Refining an antibody against a DUF2188 domain-containing protein

The surface our antibody covers has two parts: a patch of helix, strand and loop, lying mostly under the light chain, and a C-terminal tail, mostly against the heavy chain. It belongs to a DUF2188 domain-containing protein from unclassified Caudoviricetes, and our sequence may be just one domain.

Here is the target: MAKTVDALPTVETAPWRKYADGKAWQLDTQTDLDPPTTAAKARQAAYAWARRNGFQGSFRTDGEHTLYLEMHPAEAAGE

And here is the starting Fv: VH: QVQLQQSGPELVRPGVSVKISCKGSGYTFTDYNIHWVKQSHAESLEWIGVINPGKGKTNYNQKFKDKATMTVDISSSTAYLELARLTSEDSAIYYCARSRRRHTEFDYWGQGTLVTVSS VL: DIVMTQTPKFLLVSAGDKVTITCKASQSINLMITWYQQKPGQSPKLLIYYASVRHTGVPDRFTGSGYGTDFTFTISTVQAEDLAVYFCQQGTKLPYTFGGGTKVEIK

The two are predicted to dock like this:
Amino acid sequence: MAKTVDALPTVETAPWRKYADGKAWQLDTQTDLDPPTTAAKARQAAYAWARRNGFQGSFRTDGEHTLYLEMHPAEAAGE
Amino acid sequence: QVQLQQSGPELVRPGVSVKISCKGSGYTFTDYNIHWVKQSHAESLEWIGVINPGKGKTNYNQKFKDKATMTVDISSSTAYLELARLTSEDSAIYYCARSRRRHTEFDYWGQGTLVTVSS
Amino acid sequence: DIVMTQTPKFLLVSAGDKVTITCKASQSINLMITWYQQKPGQSPKLLIYYASVRHTGVPDRFTGSGYGTDFTFTISTVQAEDLAVYFCQQGTKLPYTFGGGTKVEIK
């Protein structure tokens, strides 16, 4: 049943913040994420998180459980 | 080891120009942007601008657009900051610093170049 | 230009104390805040970027947090070698701008 809530859930505990360090990451979406998820769902969540937080980047899946990601600021000087 | 080595202190009279150098070593020079930062006193840091050595692209803080000119010499891995028509307000320590392309943090800084403009 | 208001300007603490420094941005900078340490006579050194990511080699006692306009930098157990001026920097919009600095002294 649909219902109203007092506030949207906070995303402060989202797993993606620790991967927003500018490095390239390879994640196993079954062991590196809690709860475990598919690579496709993880890619969607990571992309949405990045957009909300001023990042963009590359988010690629390989099979059902592997996600490659790299994030950088959406605005860039010297480009 | 990554190092940004700046040229030595400058003592100059008002009205002249000065050109500060910043030589990068220990890394691929064209993979990083070079930023210039002015420190007028202990609590005043101002971003002058950025140059992308690989593309030659610059962005200047509008405040410094008519004061500062940034260039690079890729063959010597050296960035330059030229300050024109100096006044006493230009007396400061000038730093070069690098950042990864598309990133905002300055992970290595030069030792600074003191510019003193005396009347 | 985005104004970065950094407080306090000065802290005198004992070794072992917790140090808390705040920066407030005049408009949202998402996570795009960087913290630097400048020891006497030295150039700035990178400590933390993207609000909470420690640069390589930076001790665990240095942490950062925040999102949007309100950011906090913390030294959990300050040590004598932490005597320095600390600066925040926003990286979301040109020109990049710095906070006014916080001088930390150890008694």
């Amino acid at each position: 049943m649909a219902k109203t809530v007092d506030a949207l859930p906070t995303v402060e505990t989202a797993p993606w913040r620790k991967y927003a360090d500018g490095k390239a990451w390879q994640l196993d979406t079954q062991t590196d994420l809690d709860p475990p998820t598919t690579a496709a769902k993880a890619r969607q969540a990571a992309y949405a998180w990045a957009r909300r937080n001023g990042f963009q980047g590359s988010f690629r899946t390989d099979g059902e459980h592997t996600l490659y990601l790299e994030m950088h600021p959406a605005e860039a000087a010297g480009e | 080891q990554v190092q940004l080595q700046q040229s030595g202190p400058e003592l100059v009279r008002p009205g002249v120009s000065v050109k500060i150098s910043c030589k990068g070593s220990g890394y691929t020079f064209t993979d990083y942007n070079i930023h210039w930062v002015k420190q007028s006193h202990a609590e005043s840091l101002e971003w002058i601008g950025v140059i992308n050595p690989g593309k030659g692209k610059t962005n200047y803080n509008q405040k410094f657009k008519d004061k500062a000119t940034m260039t690079v010499d890729i063959s010597s891995s050296t960035a330059y900051l030229e300050l024109a028509r100096l006044t006493s307000e230009d007396s400061a320590i000038y730093y070069c610093a690098r950042s990864r392309r598309r990133h905002t943090e300055f992970d290595y800084w030069g030792q600074g170049t003191l510019v003193t403009v005396s009347s | 230009d985005i104004v970065m208001t950094q407080t306090p300007k000065f802290l005198l603490v004992s070794a072992g104390d917790k140090v808390t420094i705040t920066c407030k941005a005049s408009q949202s900078i998402n996570l795009m805040i960087t913290w630097y340490q400048q020891k006497p006579g030295q150039s700035p050194k990178l400590l933390i970027y993207y609000a909470s990511v420690r640069h390589t080699g930076v001790p665990d006692r240095f942490t950062g947090s925040g999102y949007g306009t309100d950011f906090t930098f913390t030294i959990s157990t300050v040590q004598a070698e932490d005597l320095a001026v600390y600066f925040c920097q926003q990286g979301t919009k040109l020109p990049y701008t710095f906070g006014g600095g916080t001088k930390v002294e150890i008694k």

Numbering runs sequentially along each chain. Antibody residues are marked heavy or light, and all others are the target's. Every structure and binding effect we discuss is a computational prediction, with nothing measured.

1. We begin with light N to Y at position 30, in CDR-L1, and light S to F at position 52, in CDR-L2. With these edits, the predicted verdict is essentially no change. Light Y30 rests on target N53 and G54, as the asparagine does. Light F52 lies against R17 in place of a hydrogen bond, and light G66 loses its backbone bond to R17. We keep the starting design.

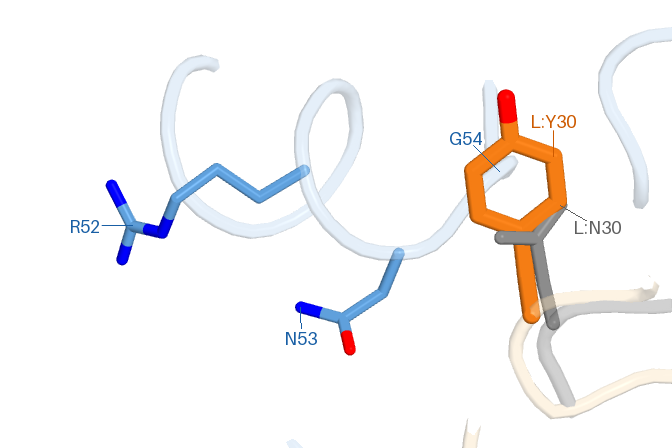
Light N to Y at position 30 beside target R52, N53 and G54, with the old side chain gray, the new one orange and the target blue. In every panel, a dashed line is a polar contact in that particular model; the text goes by what most predictions agree on, which may be fewer bonds.

2. Now light V to N at position 53, in CDR-L2. Computed against the starting design, the outcome is positive for binding. Valine only leans on D21, while asparagine keeps that contact and hydrogen-bonds to the A20 backbone. A polar group probably suits this loop's exposed backbone. Farther off, light Y96 gains a bond to the A77 backbone. This becomes the best design so far.

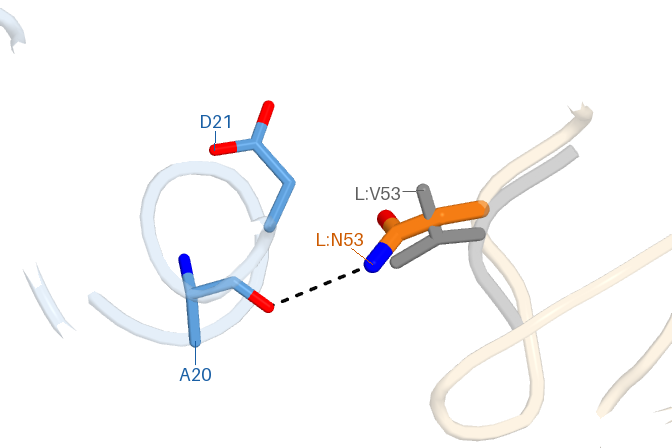
Light V to N at position 53, with target A20 and D21.

3. Take heavy R to G at position 102, in CDR-H3. Predicted binding after this edit is worse than that of the best design so far. Arginine lies against H72 and E79, and its backbone bonds to E79. Glycine merely grazes H72, P73 and A76. Removing the side chain likely leaves a gap and loosens the loop, so the arginine stays.

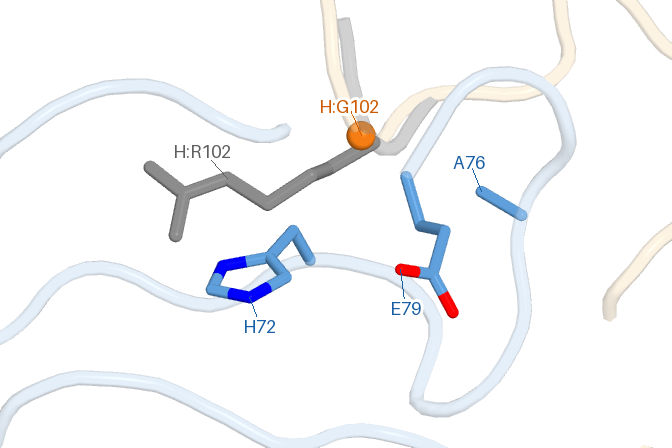
Heavy R to G at position 102, with target H72, A76 and E79.

4. This step combines heavy N to R at position 33, in CDR-H1, light N to T at position 30, and light Y to W at position 50, in CDR-L2. Once these are made, the antibody is expected to grip more tightly. Heavy R33 trades a bond to the A77 backbone for a salt bridge with E79. Light T30 still touches target N53 and adds a bond to its backbone. Where tyrosine covers F55 and P73, the broader light W50 also reaches A20, D21, G22 and H72. We cannot divide the credit, and all three go forward.

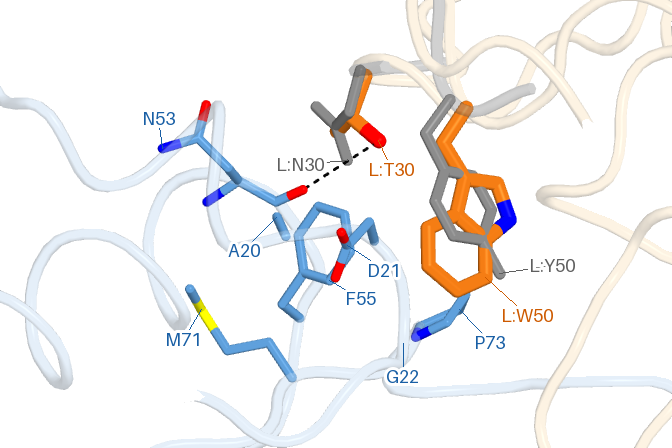
Light Y to W at position 50 and light N to T at position 30, with target A20, D21, G22, N53, F55, M71 and P73.

5. Next come heavy T to S at position 104, in CDR-H3, and light N to D at position 53. Modelled engagement of the target falls sharply. Beforehand, heavy T104 sits on P73 and light N53 meets A20 and D21. The variant yields no reliable binding arrangement, so we cannot read its contacts. Aspartate may repel D21, and serine has less to offer the proline, but those are guesses. Neither edit is kept.

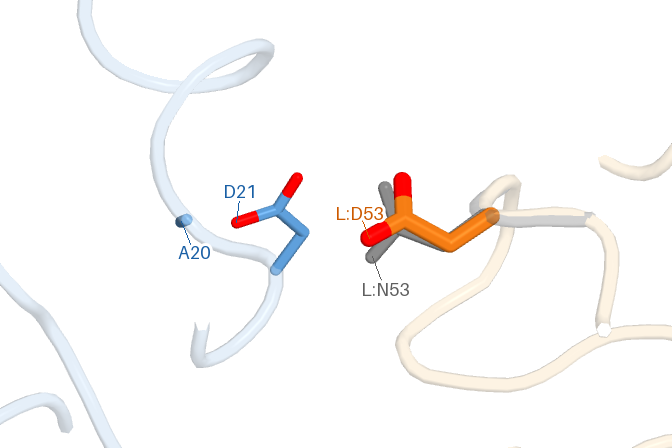
Light N to D at position 53, overlaid on the earlier design's pose, with target A20 and D21.

6. Consider heavy K to M at position 57, in CDR-H2, with light Y to R at position 96, in CDR-L3. The pair is predicted to hurt binding. Methionine gives up lysine's contact and backbone bond with E79. Light R96 forms a salt bridge with E79 but abandons tyrosine's hold on A77, and heavy V50 and heavy N52 lose their tail contacts. Added charge apparently cannot replace that fit, and we drop both.

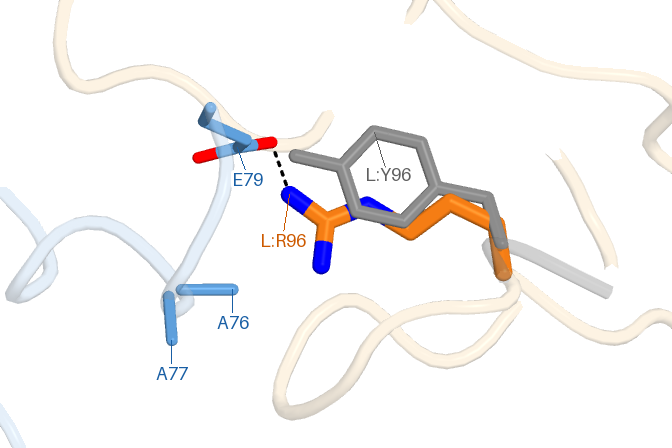
Light Y to R at position 96, with target A76, A77 and E79.

7. If we introduce heavy R to H at position 102, the predicted verdict is little change. Histidine preserves arginine's contact with H72 and the backbone bond to E79, and also rests against E79. Alongside step 3, this suggests that filling the space matters more than a full positive charge. The best design so far stands.

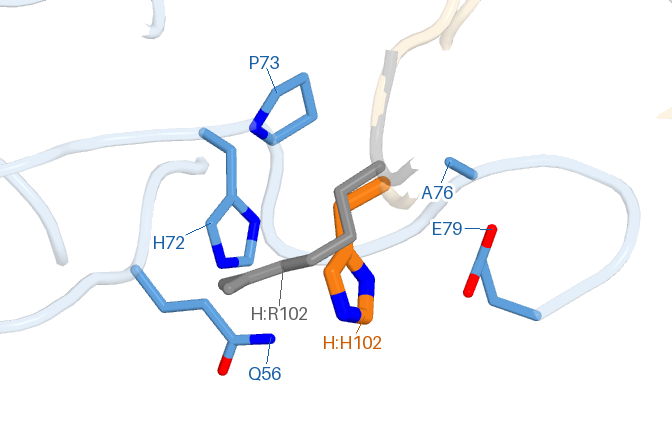
Heavy R to H at position 102, with target Q56, H72, P73, A76 and E79.

8. Here are three heavy edits: R to Q at position 33, K to R at position 55 in CDR-H2, and R to W at position 101 in CDR-H3. Computed against the best design so far, the outcome is strongly negative. Heavy Q33 loses the E79 salt bridge. The other two positions start with only glancing contacts; heavy R55 finds no lasting partner, while heavy W101 settles against E79. Losing the bridge is a plausible cause, although heavy R102 forms one of its own. None is kept.

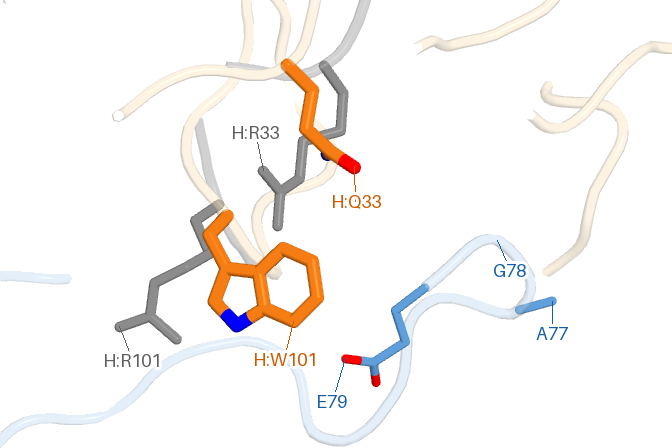
Heavy R to Q at position 33 and heavy R to W at position 101, with target A77, G78 and E79.

9. We turn to light S to D at position 52 and light T to N at position 92, in CDR-L3. Predicted binding afterwards is worse. Aspartate turns a faint contact with R17 into a salt bridge, asparagine loses threonine's slight touch on E75, and heavy K57 loses its bond to the E79 backbone. An exposed ion pair may gain little over water, though the contacts do not fully explain the result. We discard both.

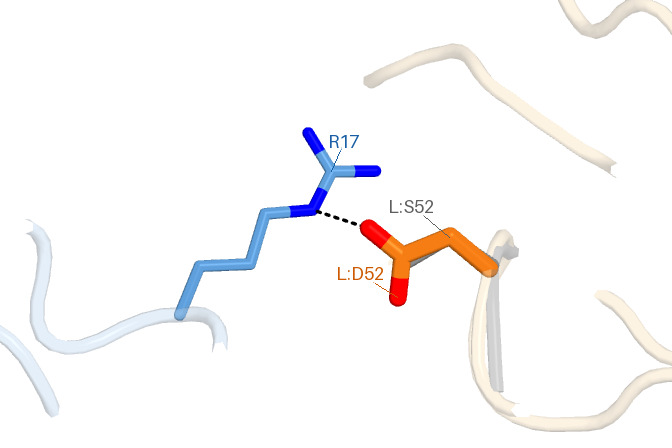
Light S to D at position 52, with target R17.

10. Once we make heavy V to T at position 50, in CDR-H2, the expected grip is about as tight as before. Valine touches A77 and G78. The similarly shaped threonine keeps only A77, while heavy N52 moves against G78, perhaps compensating. Valine stays.

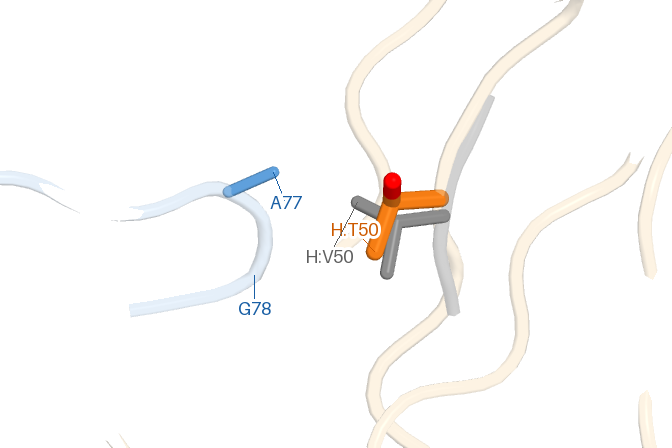
Heavy V to T at position 50, with target A77 and G78.

11. Now we pair heavy R to N at position 33 with light N to W at position 53. Predicted engagement weakens greatly. Heavy N33 returns to the A77 backbone, giving up the E79 salt bridge. Light W53 retains the A20 bond and D21 contact and spreads over K18 and A20, but light W50 loses H72. The missing bridge, crowding between the tryptophans, or both could be responsible. Neither goes forward.

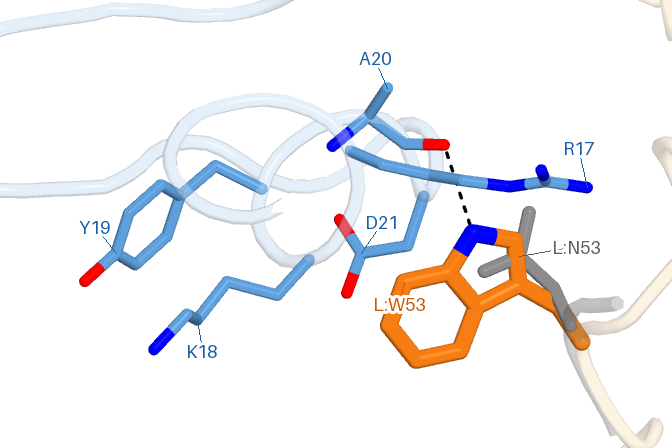
Light N to W at position 53, with target R17, K18, Y19, A20 and D21.

12. Take heavy N to F at position 52, heavy T to V at position 104, and light S to G at position 52. Together they are predicted to hurt binding badly. Phenylalanine lies on G78 and E79 but cannot make asparagine's bond to the G78 backbone, and heavy V50 loses the tail. Heavy V104 leaves P73 and just brushes A76. Light G52, like serine, scarcely meets R17. The ring may displace the tail, though no edit is isolated. We keep none.

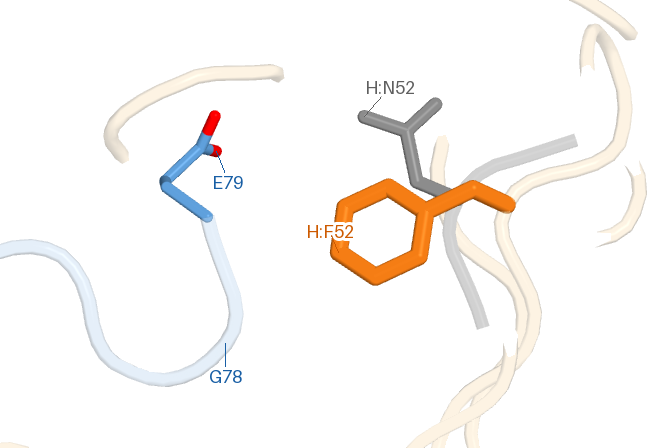
Heavy N to F at position 52, with target G78 and E79.

13. If we introduce heavy R to H at position 102 with light M to I at position 32, in CDR-L1, the predicted verdict is improvement. Histidine behaves as in step 7. Isoleucine covers F55 and P73 just as methionine does, and framework residue heavy W47 now meets A77. Since histidine alone is neutral, the gain points to isoleucine, by itself or in combination. Its stiffer, branched shape may fit better, although its unchanged partners cannot show that. Both edits enter the best design so far.

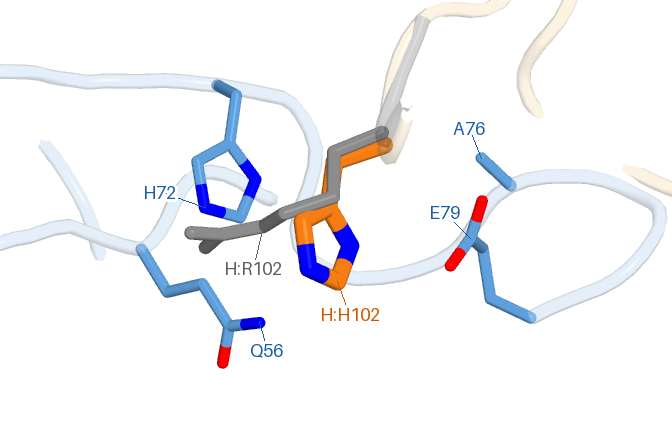
Heavy R to H at position 102, with target Q56, H72, A76 and E79.

14. Next is heavy R to F at position 33. The computed outcome is negative for binding. The ring lies along A77, G78 and E79, and heavy H102 gains a hydrogen bond to E79, but the salt bridge is gone. This lone edit suggests that charge serves better here than nonpolar surface, consistent with steps 8 and 11. Arginine stays.

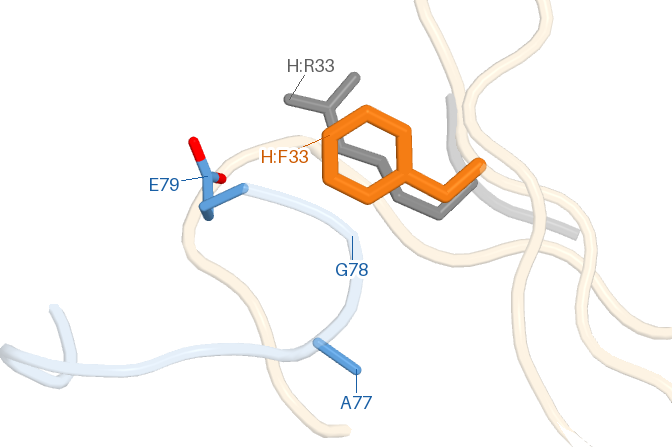
Heavy R to F at position 33, with target A77, G78 and E79.

15. We revisit heavy V to T at position 50. Predicted binding is on par with the best design so far. Again threonine keeps A77 and cedes G78 to heavy N52, and this time heavy W47 loses A77. Either small, branched side chain seems to fit, and we retain valine.

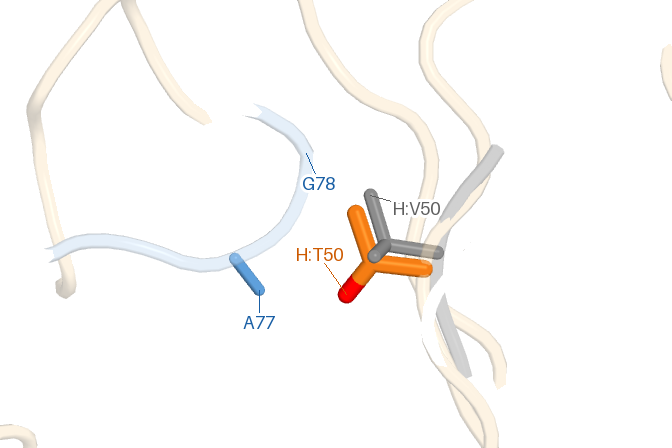
Heavy V to T at position 50, with target A77 and G78.

The overall best is the design from step 13, carrying heavy R33 and H102 and light T30, I32, W50 and N53. It is predicted to bind far better than the start, with a confidently modelled interface.

Here is its sequence: VH: QVQLQQSGPELVRPGVSVKISCKGSGYTFTDYRIHWVKQSHAESLEWIGVINPGKGKTNYNQKFKDKATMTVDISSSTAYLELARLTSEDSAIYYCARSRRHHTEFDYWGQGTLVTVSS VL: DIVMTQTPKFLLVSAGDKVTITCKASQSITLIITWYQQKPGQSPKLLIYWASNRHTGVPDRFTGSGYGTDFTFTISTVQAEDLAVYFCQQGTKLPYTFGGGTKVEIK

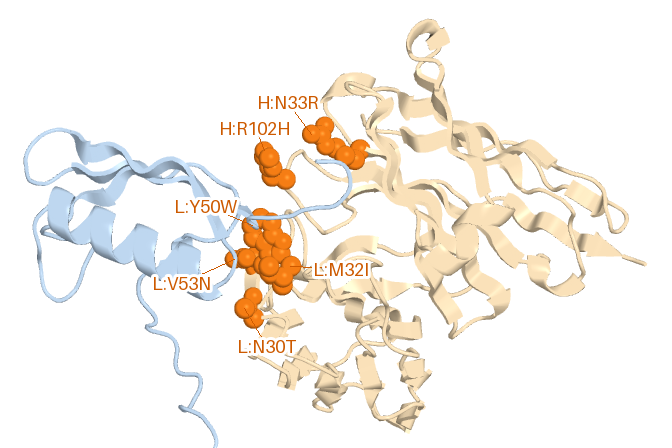
The whole final complex, with the target pale blue, the antibody pale orange and side chains that differ from the start as orange spheres.

So what does this target want? Along its tail, the predictions favor a positive charge at heavy 33 facing E79, and polar partners for the backbone: heavy N52, K57 and N59, and light Y96. They accept valine or threonine at heavy 50 beside A77, and arginine or histidine at heavy 102 against H72.

Around F55 and P73, they favor nonpolar cover from light L31, I32 and W50, with heavy T104 against the proline. At the edges, they favor neutral hydrogen-bonding groups, with light N53 at the A20 backbone and light T30 at target N53.

They argue against glycine at heavy 102 and against removing the charge at heavy 33. On the evidence of combined edits only, they also discourage acid or bulk at light 53, a ring at heavy 52, and new salt bridges that come at the cost of hydrogen bonds to the tail's backbone.